# Tuning a minibinder against the putative deferrochelatase/peroxidase EfeN

Target, EfeN from Actinomycetota (possibly a single domain): MHAIRNLARVAFGTASVRWSQLGFGRTSSTSTTQDTPRNLFGFKDGTNNIKAEETDVVDEHVWVASGDDQPWMAGGTYLVARRIRMLIEQWDRTVLGEQERVIGRSKGSGAPLSGKTEFDELDFDSKKGHDPVIDVDAHVRLASAQELGGIQILRRGYNFTDGSDGLGHLDAGLFFIAYCRNPQEQFVPMQLNLSRNDAMNEYIQHVGSALFVCPPGLAEGQYWGQGLFT

Starting minibinder, 84 residues: HYNLILLIISEDAVLMMSFDVKKENIPKLIGLILDELEKNGIEILSITRFDLGDGRFAVVVKAIDKETGEPVDIFFHVQPDENN

Folding the sequences together gives this model.
């Protein structure tokens, strides 16, 4: 909050602040040696995030290729930022079984409901009776590369907490950050699938978004690749 | 009027702010923001502008926190308000 007040103060008379958001604490792992952090809903988040050691995956989904866009973007990436309010009190009143159905993973272990350990592959054909074990509207299913025809993005989000909303509700959420080679072909289809179908939509509100360019080689000795995975 | 969106990313923290600003004041606003960051120990390494078409542009600033030595990336995305 101190940095926000200082920037608002220096802008006074020149511009007015429409909104602001500060986030702390990473919500996704970006290396195979990093533990998967838990988000504000208490679930491991980013289990299947792109990892630095998967260089072919990074090259395919993160770095802009020659001819994709403006020449000055080749070798860089695009940054999608979203403010996602998470309705923590409503979520916490939901029974564990429903929380796990909505996510598609076990809360304690982070395992897919179709598996036993966190990094077991998602099995969308596994069934209990006539119903899939991972529901068709489960978050991890709708966001998966399998459901999106191979689409992946590199997530490096942050948590935010802004106290109470004046009605006694926690004002908290996800400062979503994702990097991708082509947001129109990667993020947009993923977001459309989630916005239409995700069982988690009852528990979240999308409250803002922006797109930023990350061109390559902007400063001597600094590379996006080093910063994205630390 | 224009919408100027500021994004500041460091290893453990992120800040995003949206400003309502007149076109003629955009360079002054960017300058004021970067001056304040420098006063608070952020060393600017480069500033680069990119034209995005349709009156939109980006300013990308690479910086470093002098106290921690960690990278600080600063992004400005500027566009006209659609309803103006």
């Amino acid at each position: 909050m101190h940095a926000i007040r200082n920037l608002a103060r220096v802008a006074f008379g020149t511009a007015s602040v429409r909104w602001s958001q500060l986030g702390f604490g990473r919500t996704s792992s970006t290396s195979t040696t990093q533990d998967t952090p838990r988000n504000l809903f208490g679930f491991k988040d980013g289990t299947n995030n792109i990892k630095a050691e998967e260089t072919d995956v990074v090259d395919e989904h993160v770095w802009v290729a020659s001819g994709d866009d403006q020449p000055w973007m080749a070798g860089g990436t695009y940054l999608v930022a979203r403010r996602i309010r998470m309705l923590i009190e409503q979520w916490d009143r939901t029974v564990l079984g429903e929380q796990e159905r909505v996510i598609g993973r076990s809360k304690g272990s982070g395992a897919p409901l179709s598996g036993k350990t966190e990094f077991d592959e998602l099995d969308f054909d596994s069934k209990k009776g006539h119903d899939p074990v991972i529901d068709v509207d489960a978050h991890v299913r709708l966001a998966s590369a399998q459901e999106l025809g191979g689409i992946q993005i590199l997530r490096r989000g942050y948590n935010f907490t802004d106290g109470s909303d004046g009605l006694g509700h926690l004002d908290a959420g996800l400062f979503f950050i994702a990097y991708c080679r082509n947001p129109q072909e990667q993020f947009v289809p993923m977001q459309l699938n989630l916005s239409r179908n995700d069982a988690m939509n009852e528990y979240i509100q999308h409250v803002g978004s922006a797109l930023f360019v990350c061109p390559p080689g902007l400063a001597e000795g600094q590379y996006w690749g080093q910063g994205l995975f630390t | 009027h224009y919408n100027l969106i500021l994004l500041i990313i460091s290893e453990d923290a992120v800040l995003m702010m949206s400003f309502d600003v007149k076109k003629e004041n955009i360079p002054k606003l960017i300058g004021l923001i970067l001056d304040e960051l420098e006063k608070n120990g952020i060393e600017i390494l480069s500033i680069t502008r990119f034209d995005l078409g349709d009156g939109r542009f980006a300013v990308v600033v690479k910086a470093i926190d002098k106290e921690t030595g960690e990278p600080v990336d600063i992004f400005f995305h500027v566009q006209p308000d659609e309803n103006n």

The site centered on the target strand from Ser16 to Gly25, which paired backbone to backbone with binder strand 2. On one side, a target helix bearing Leu7, Val10 and Ala11 met binder helix 1. On the other, the binder's sheet covered a hydrophobic target surface running from Leu79, Phe175 and Phe212 out to Trp72, Leu218 and Trp224. Every structure here was predicted, and every binding outcome was inferred from those models rather than measured.

## The binder helix and its surroundings

Round 1 changed binder Glu36 to Met and Leu45 to Met, and the pair was predicted to be deleterious. Met36 still lay against target Leu7 and Val10 but could not keep the salt bridge to Arg9. On strand 3, Met45 lost a faint contact with target Gln222. The missing charge may have mattered, though neither mutation was tested alone.

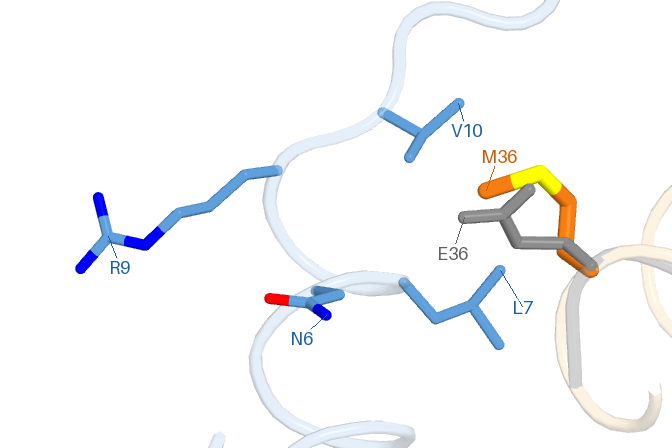
Binder Glu36 to Met beside target Leu7, Arg9 and Val10, with the old side chain gray, the new one orange and target residues blue. These views use one predicted model apiece and draw its polar contacts as dashes; some don't hold up in repeat predictions, and the text doesn't count them.

Round 2, binder Ile33 to Trp, was predicted to destabilize the complex severely. Isoleucine had only grazed target Leu7, whereas tryptophan hydrogen-bonded to its backbone and pressed against Leu7, Val10 and Ala11. However, binder Lys28 and Leu29 lost contact with target Thr14 and Ala15, suggesting that the large ring displaced helix 1.

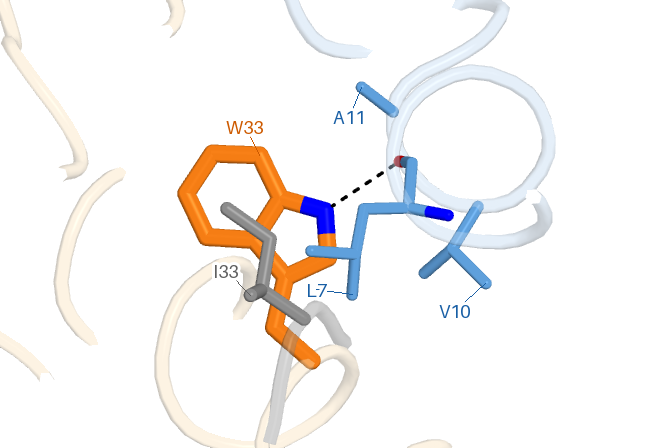
Binder Ile33 to Trp, with target Leu7, Val10 and Ala11.

With binder Glu36 to Ala and Ala58 to Ile, the round 3 design was predicted to bind far worse. Ala36 reached only target Val10, giving up Leu7 and the Arg9 salt bridge. Ile58, on strand 4, added packing against target Phe212 and Val213. The shortened helix side chain, the branched strand residue or both could have been responsible.

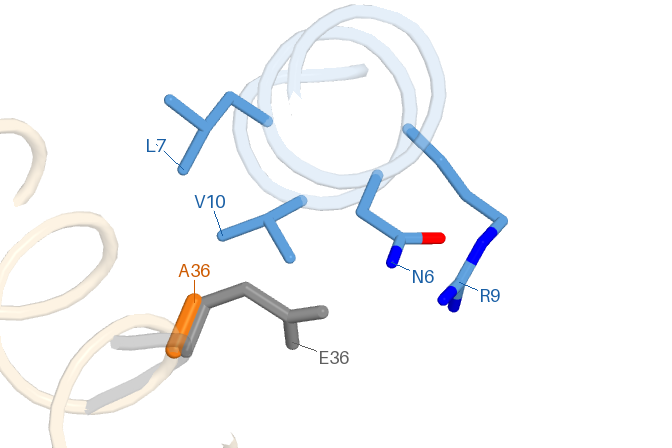
Binder Glu36 to Ala, with target Asn6, Leu7, Arg9 and Val10.

In round 4, binder Ala63 to Phe was predicted to be deleterious. Neither side chain at this strand 4 position touched the target consistently, yet binder Met16 lost contact with target Ala81 and Arg83. The extra bulk may have acted indirectly through the binder's fold.

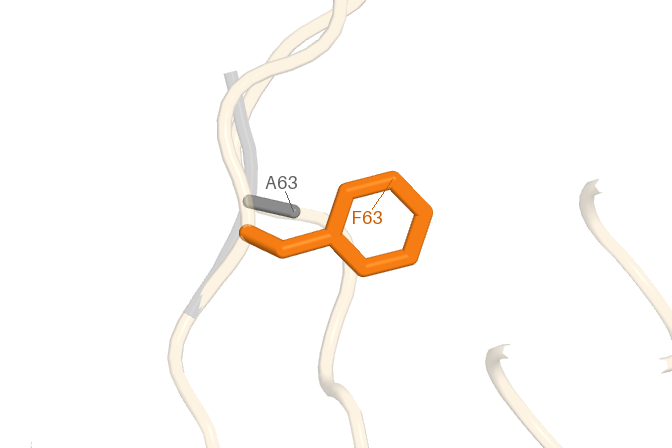
Binder Ala63 to Phe, with no target residue near enough to draw.

Round 5 changed binder Ile33 to Val and was predicted to be neutral. Valine brushed target Leu7 just as isoleucine had. This helix position apparently tolerated a small trim much more readily than the bulk of tryptophan.

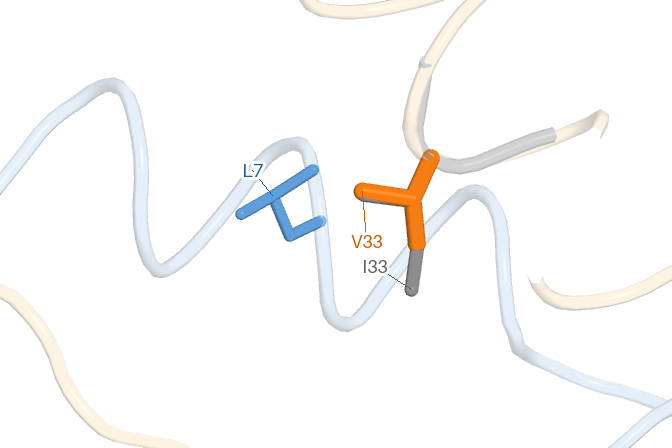
Binder Ile33 to Val, with target Leu7.

## The sheet and the target's aromatic residues

Round 6 combined binder Ala13 to Trp with Ala63 to Asn, for a neutral prediction. Trp13, on strand 2, rested against target Phe24 as alanine had, finding no additional partner despite its size. Asn63 stayed clear of the target.

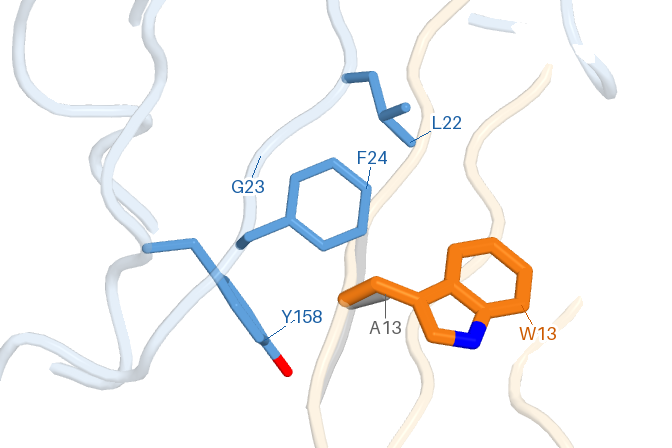
Binder Ala13 to Trp, with target Leu22, Gly23, Phe24 and Tyr158.

Binder Phe50 to Tyr, in round 7, was predicted to be neutral. This strand 3 ring kept its contacts with target Trp72 and Pro215 while losing Leu218. Preserving the aromatic packing seemed sufficient, and the hydroxyl made no hydrogen bond to the target.

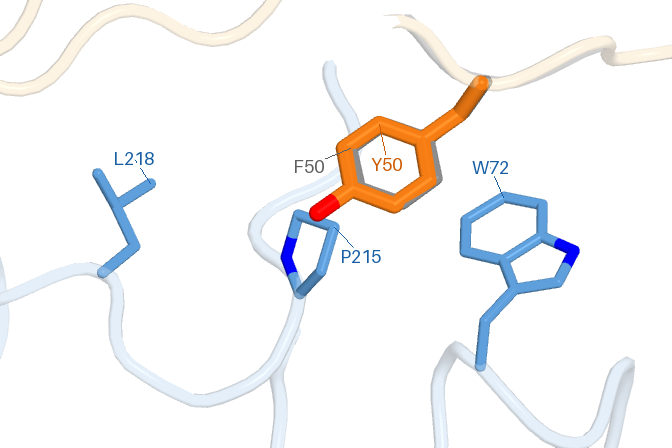
Binder Phe50 to Tyr, with target Trp72, Pro215 and Leu218.

Round 8 changed binder Val60 to Leu and was predicted to destabilize the complex. Valine on strand 4 had touched target Leu218 and Trp224. Leucine kept only Trp224, and binder Phe50 also lost Leu218. Compact, beta-branched valine suits strands and probably fitted better against this target loop.

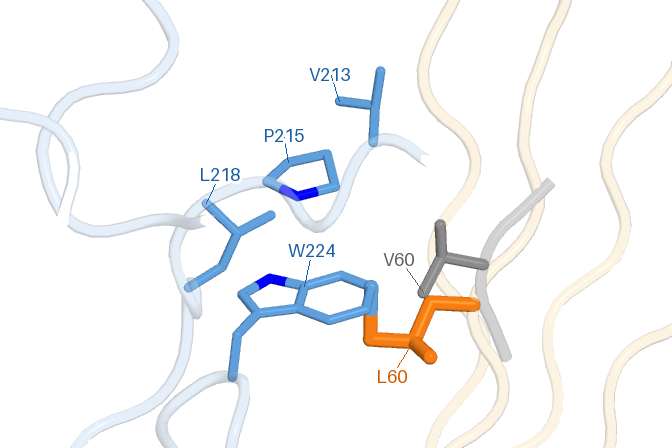
Binder Val60 to Leu, with target Val213, Pro215, Leu218 and Trp224.

The round 9 variant, binder Phe75 to Val, was predicted to bind worse. From strand 5, phenylalanine had spanned target Leu79, Phe212, Cys214 and Trp224. Valine reached only Trp224, likely leaving the hydrophobic surface underfilled. The starting design remained the running best.

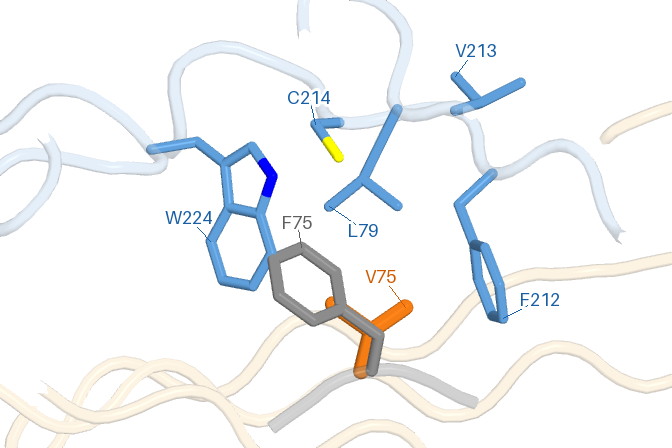
Binder Phe75 to Val, with target Leu79, Phe212, Cys214 and Trp224.

Round 10 paired binder Ala13 to Glu with Ala58 to Gln and was predicted to be beneficial. Glu13 kept alanine's contact with target Phe24. Where Ala58 had scarcely reached target Val213, Gln58 hydrogen-bonded to the backbones of Leu211 and Val213 and lay against Phe212. An amide can satisfy a strand's exposed backbone groups, which is a plausible explanation, but the two mutations were not separated. Both were carried into the new running best.

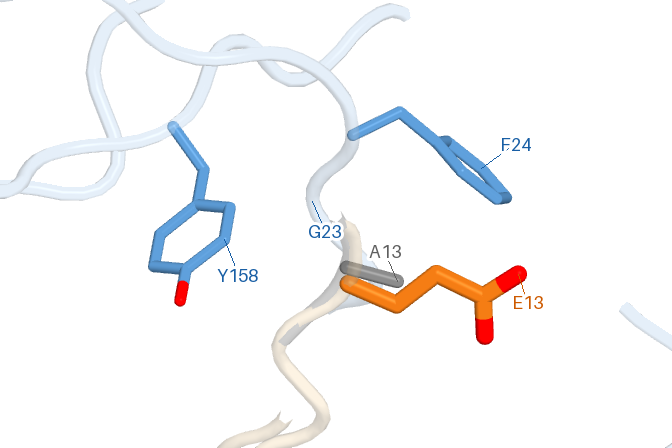
Binder Ala13 to Glu, with target Gly23, Phe24 and Tyr158.

## The pairing strand and the neighboring sheet

In round 11, binder Met16 to Leu with Leu29 to Trp was predicted to be strongly deleterious. Leu16 preserved the backbone pairing with target Gln21 and the packing against Trp19 and Phe175, but exchanged Phe212 for Arg83. On helix 1, Trp29 touched target Ser16 instead of Ala11 and Ala15. Binder Phe19 and Val21 also lost target Ala15, so packing may have suffered on both faces of the paired strands.

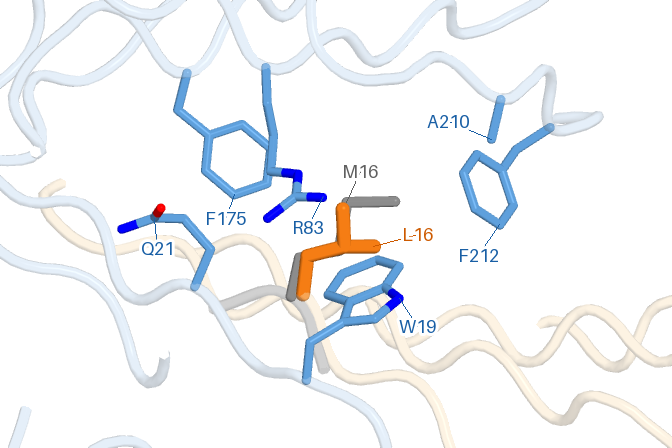
Binder Met16 to Leu, with target Trp19, Gln21, Arg83, Phe175 and Phe212.

Round 12 applied binder Phe50 to Tyr to the updated running best, and the prediction was neutral. Tyrosine retained target Trp72 and Pro215 and added Val213, while binder Ile9 lost target Ile177. Either ring appeared acceptable, and Phe50 stayed.

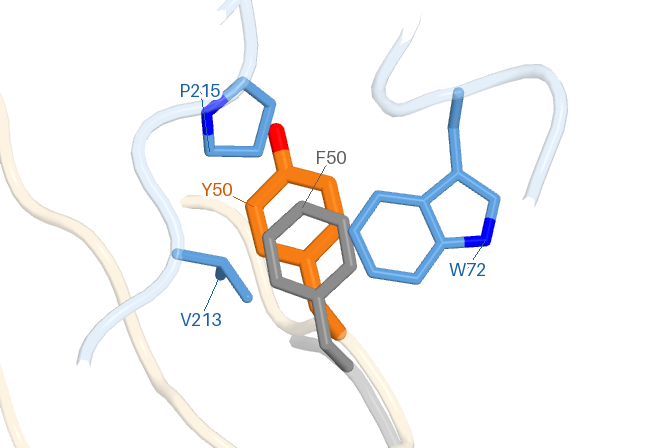
Binder Phe50 to Tyr, with target Trp72, Val213 and Pro215.

Binder Leu7 to Ala, in round 13, was predicted to destabilize the complex. This strand 1 leucine had nestled among target Leu79, Phe175 and Phe212, whereas alanine touched only Phe212. As with binder Phe75, shortening the side chain probably left a gap over the hydrophobic patch.

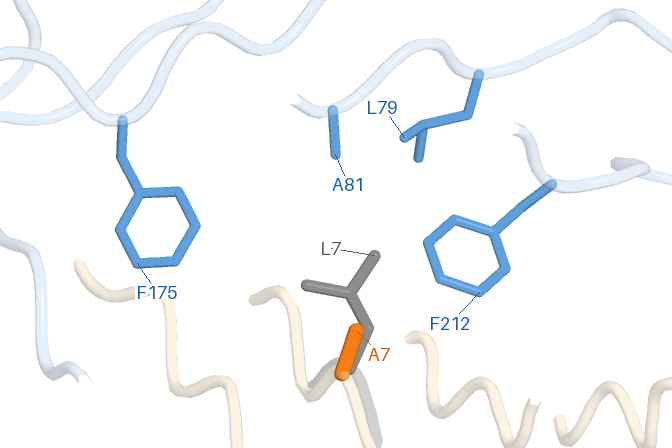
Binder Leu7 to Ala, with target Leu79, Ala81, Phe175 and Phe212.

Round 14 changed binder Phe19 to Tyr and Gln58 to Val, giving a design predicted to bind worse. Tyr19, on strand 2, kept target Ala11, Ala15 and Val17 and added a hydrogen bond to the backbone of target Leu7. Val58 lost glutamine's hydrogen bonds and its packing against target Phe212, merely skimming Val213. That was consistent with a useful role for Gln58, although a cost from placing tyrosine's hydroxyl in nonpolar surroundings could not be excluded.

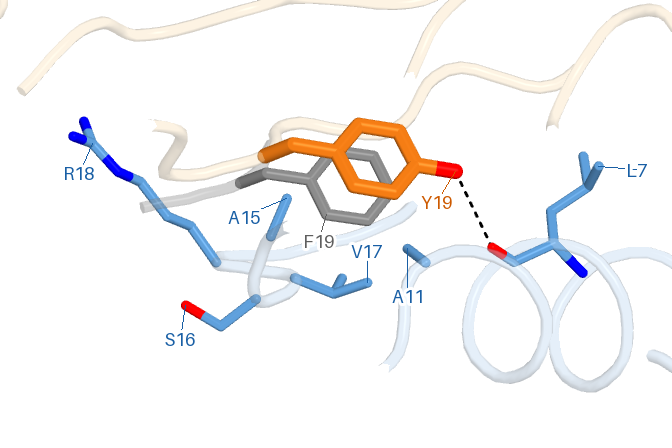
Binder Phe19 to Tyr, with target Leu7, Ala11, Ala15 and Val17.

In round 15, binder Ile8 to Lys was predicted to stabilize the complex, and it joined the running best. Isoleucine on strand 1 had made marginal contact with target Leu7, and lysine had no consistent target partner. Elsewhere, binder Glu13 gained contact with target Leu22, binder Met17 with target Ile4, and binder Glu36 regained its salt bridge to target Arg9. The benefit seemed indirect, since lysine's own contacts did not explain it.

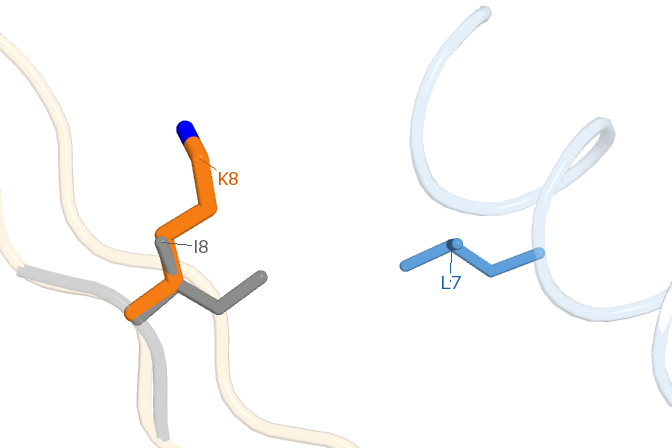
Binder Ile8 to Lys, with target Leu7.

Round 16 combined binder Met16 to Phe with Thr48 to Asp and was predicted to be deleterious. Phe16 kept methionine's contacts and added target Ala81, Arg83 and Ala210. Asp48, on strand 3, lost threonine's contact with target Leu218. The rigid ring may have crowded the interface, or a charge may have suited the leucine's surroundings poorly.

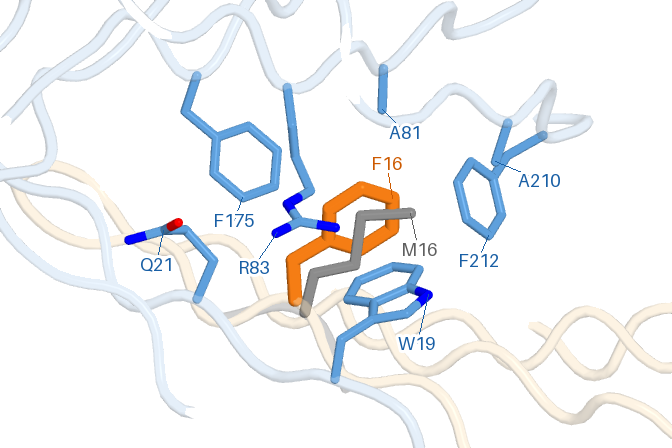
Binder Met16 to Phe, with target Trp19, Ala81, Arg83, Phe175, Ala210 and Phe212.

## The whole interface

The best design overall came from round 15. It carried Ile8 to Lys, Ala13 to Glu and Ala58 to Gln, and was predicted to bind better than the start, with a confidently modelled interface.

Final sequence: HYNLILLKISEDEVLMMSFDVKKENIPKLIGLILDELEKNGIEILSITRFDLGDGRFQVVVKAIDKETGEPVDIFFHVQPDENN

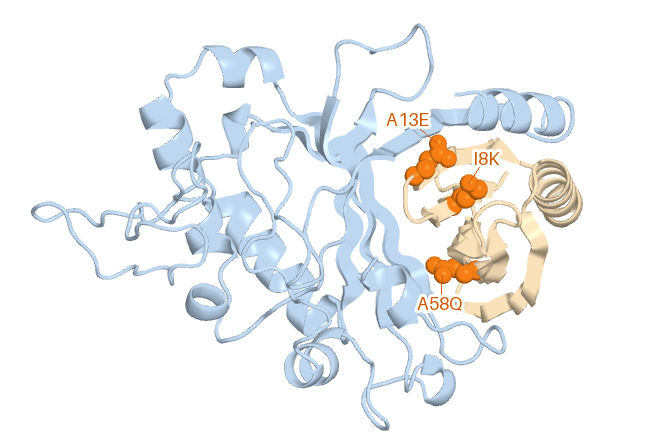
The final complex, with the target pale blue, the binder pale orange and side chains that differ from the start as orange spheres.

The predictions favored a binder that paired with the target's exposed strand and packed closely on both sides of it. Over target Leu79, Phe175 and Phe212, that meant substantial hydrophobic side chains at binder Leu7 and Phe75, with flexible Met16 retained alongside. Near target Trp72 and Leu218, they favored compact valine at binder position 60 and accepted phenylalanine or tyrosine at 50. Lysine was preferred to isoleucine at binder position 8. Evidence from paired mutations also pointed to binder Gln58 for bonding to the target backbone and binder Glu36 for meeting the target helix.

The changes to avoid in the binder were shrinking Leu7 or Phe75, lengthening Val60 to leucine, and putting large aromatics at positions 33, 63 and possibly 29. In these models, added contacts were no guarantee of better binding, particularly when existing packing was lost along the way.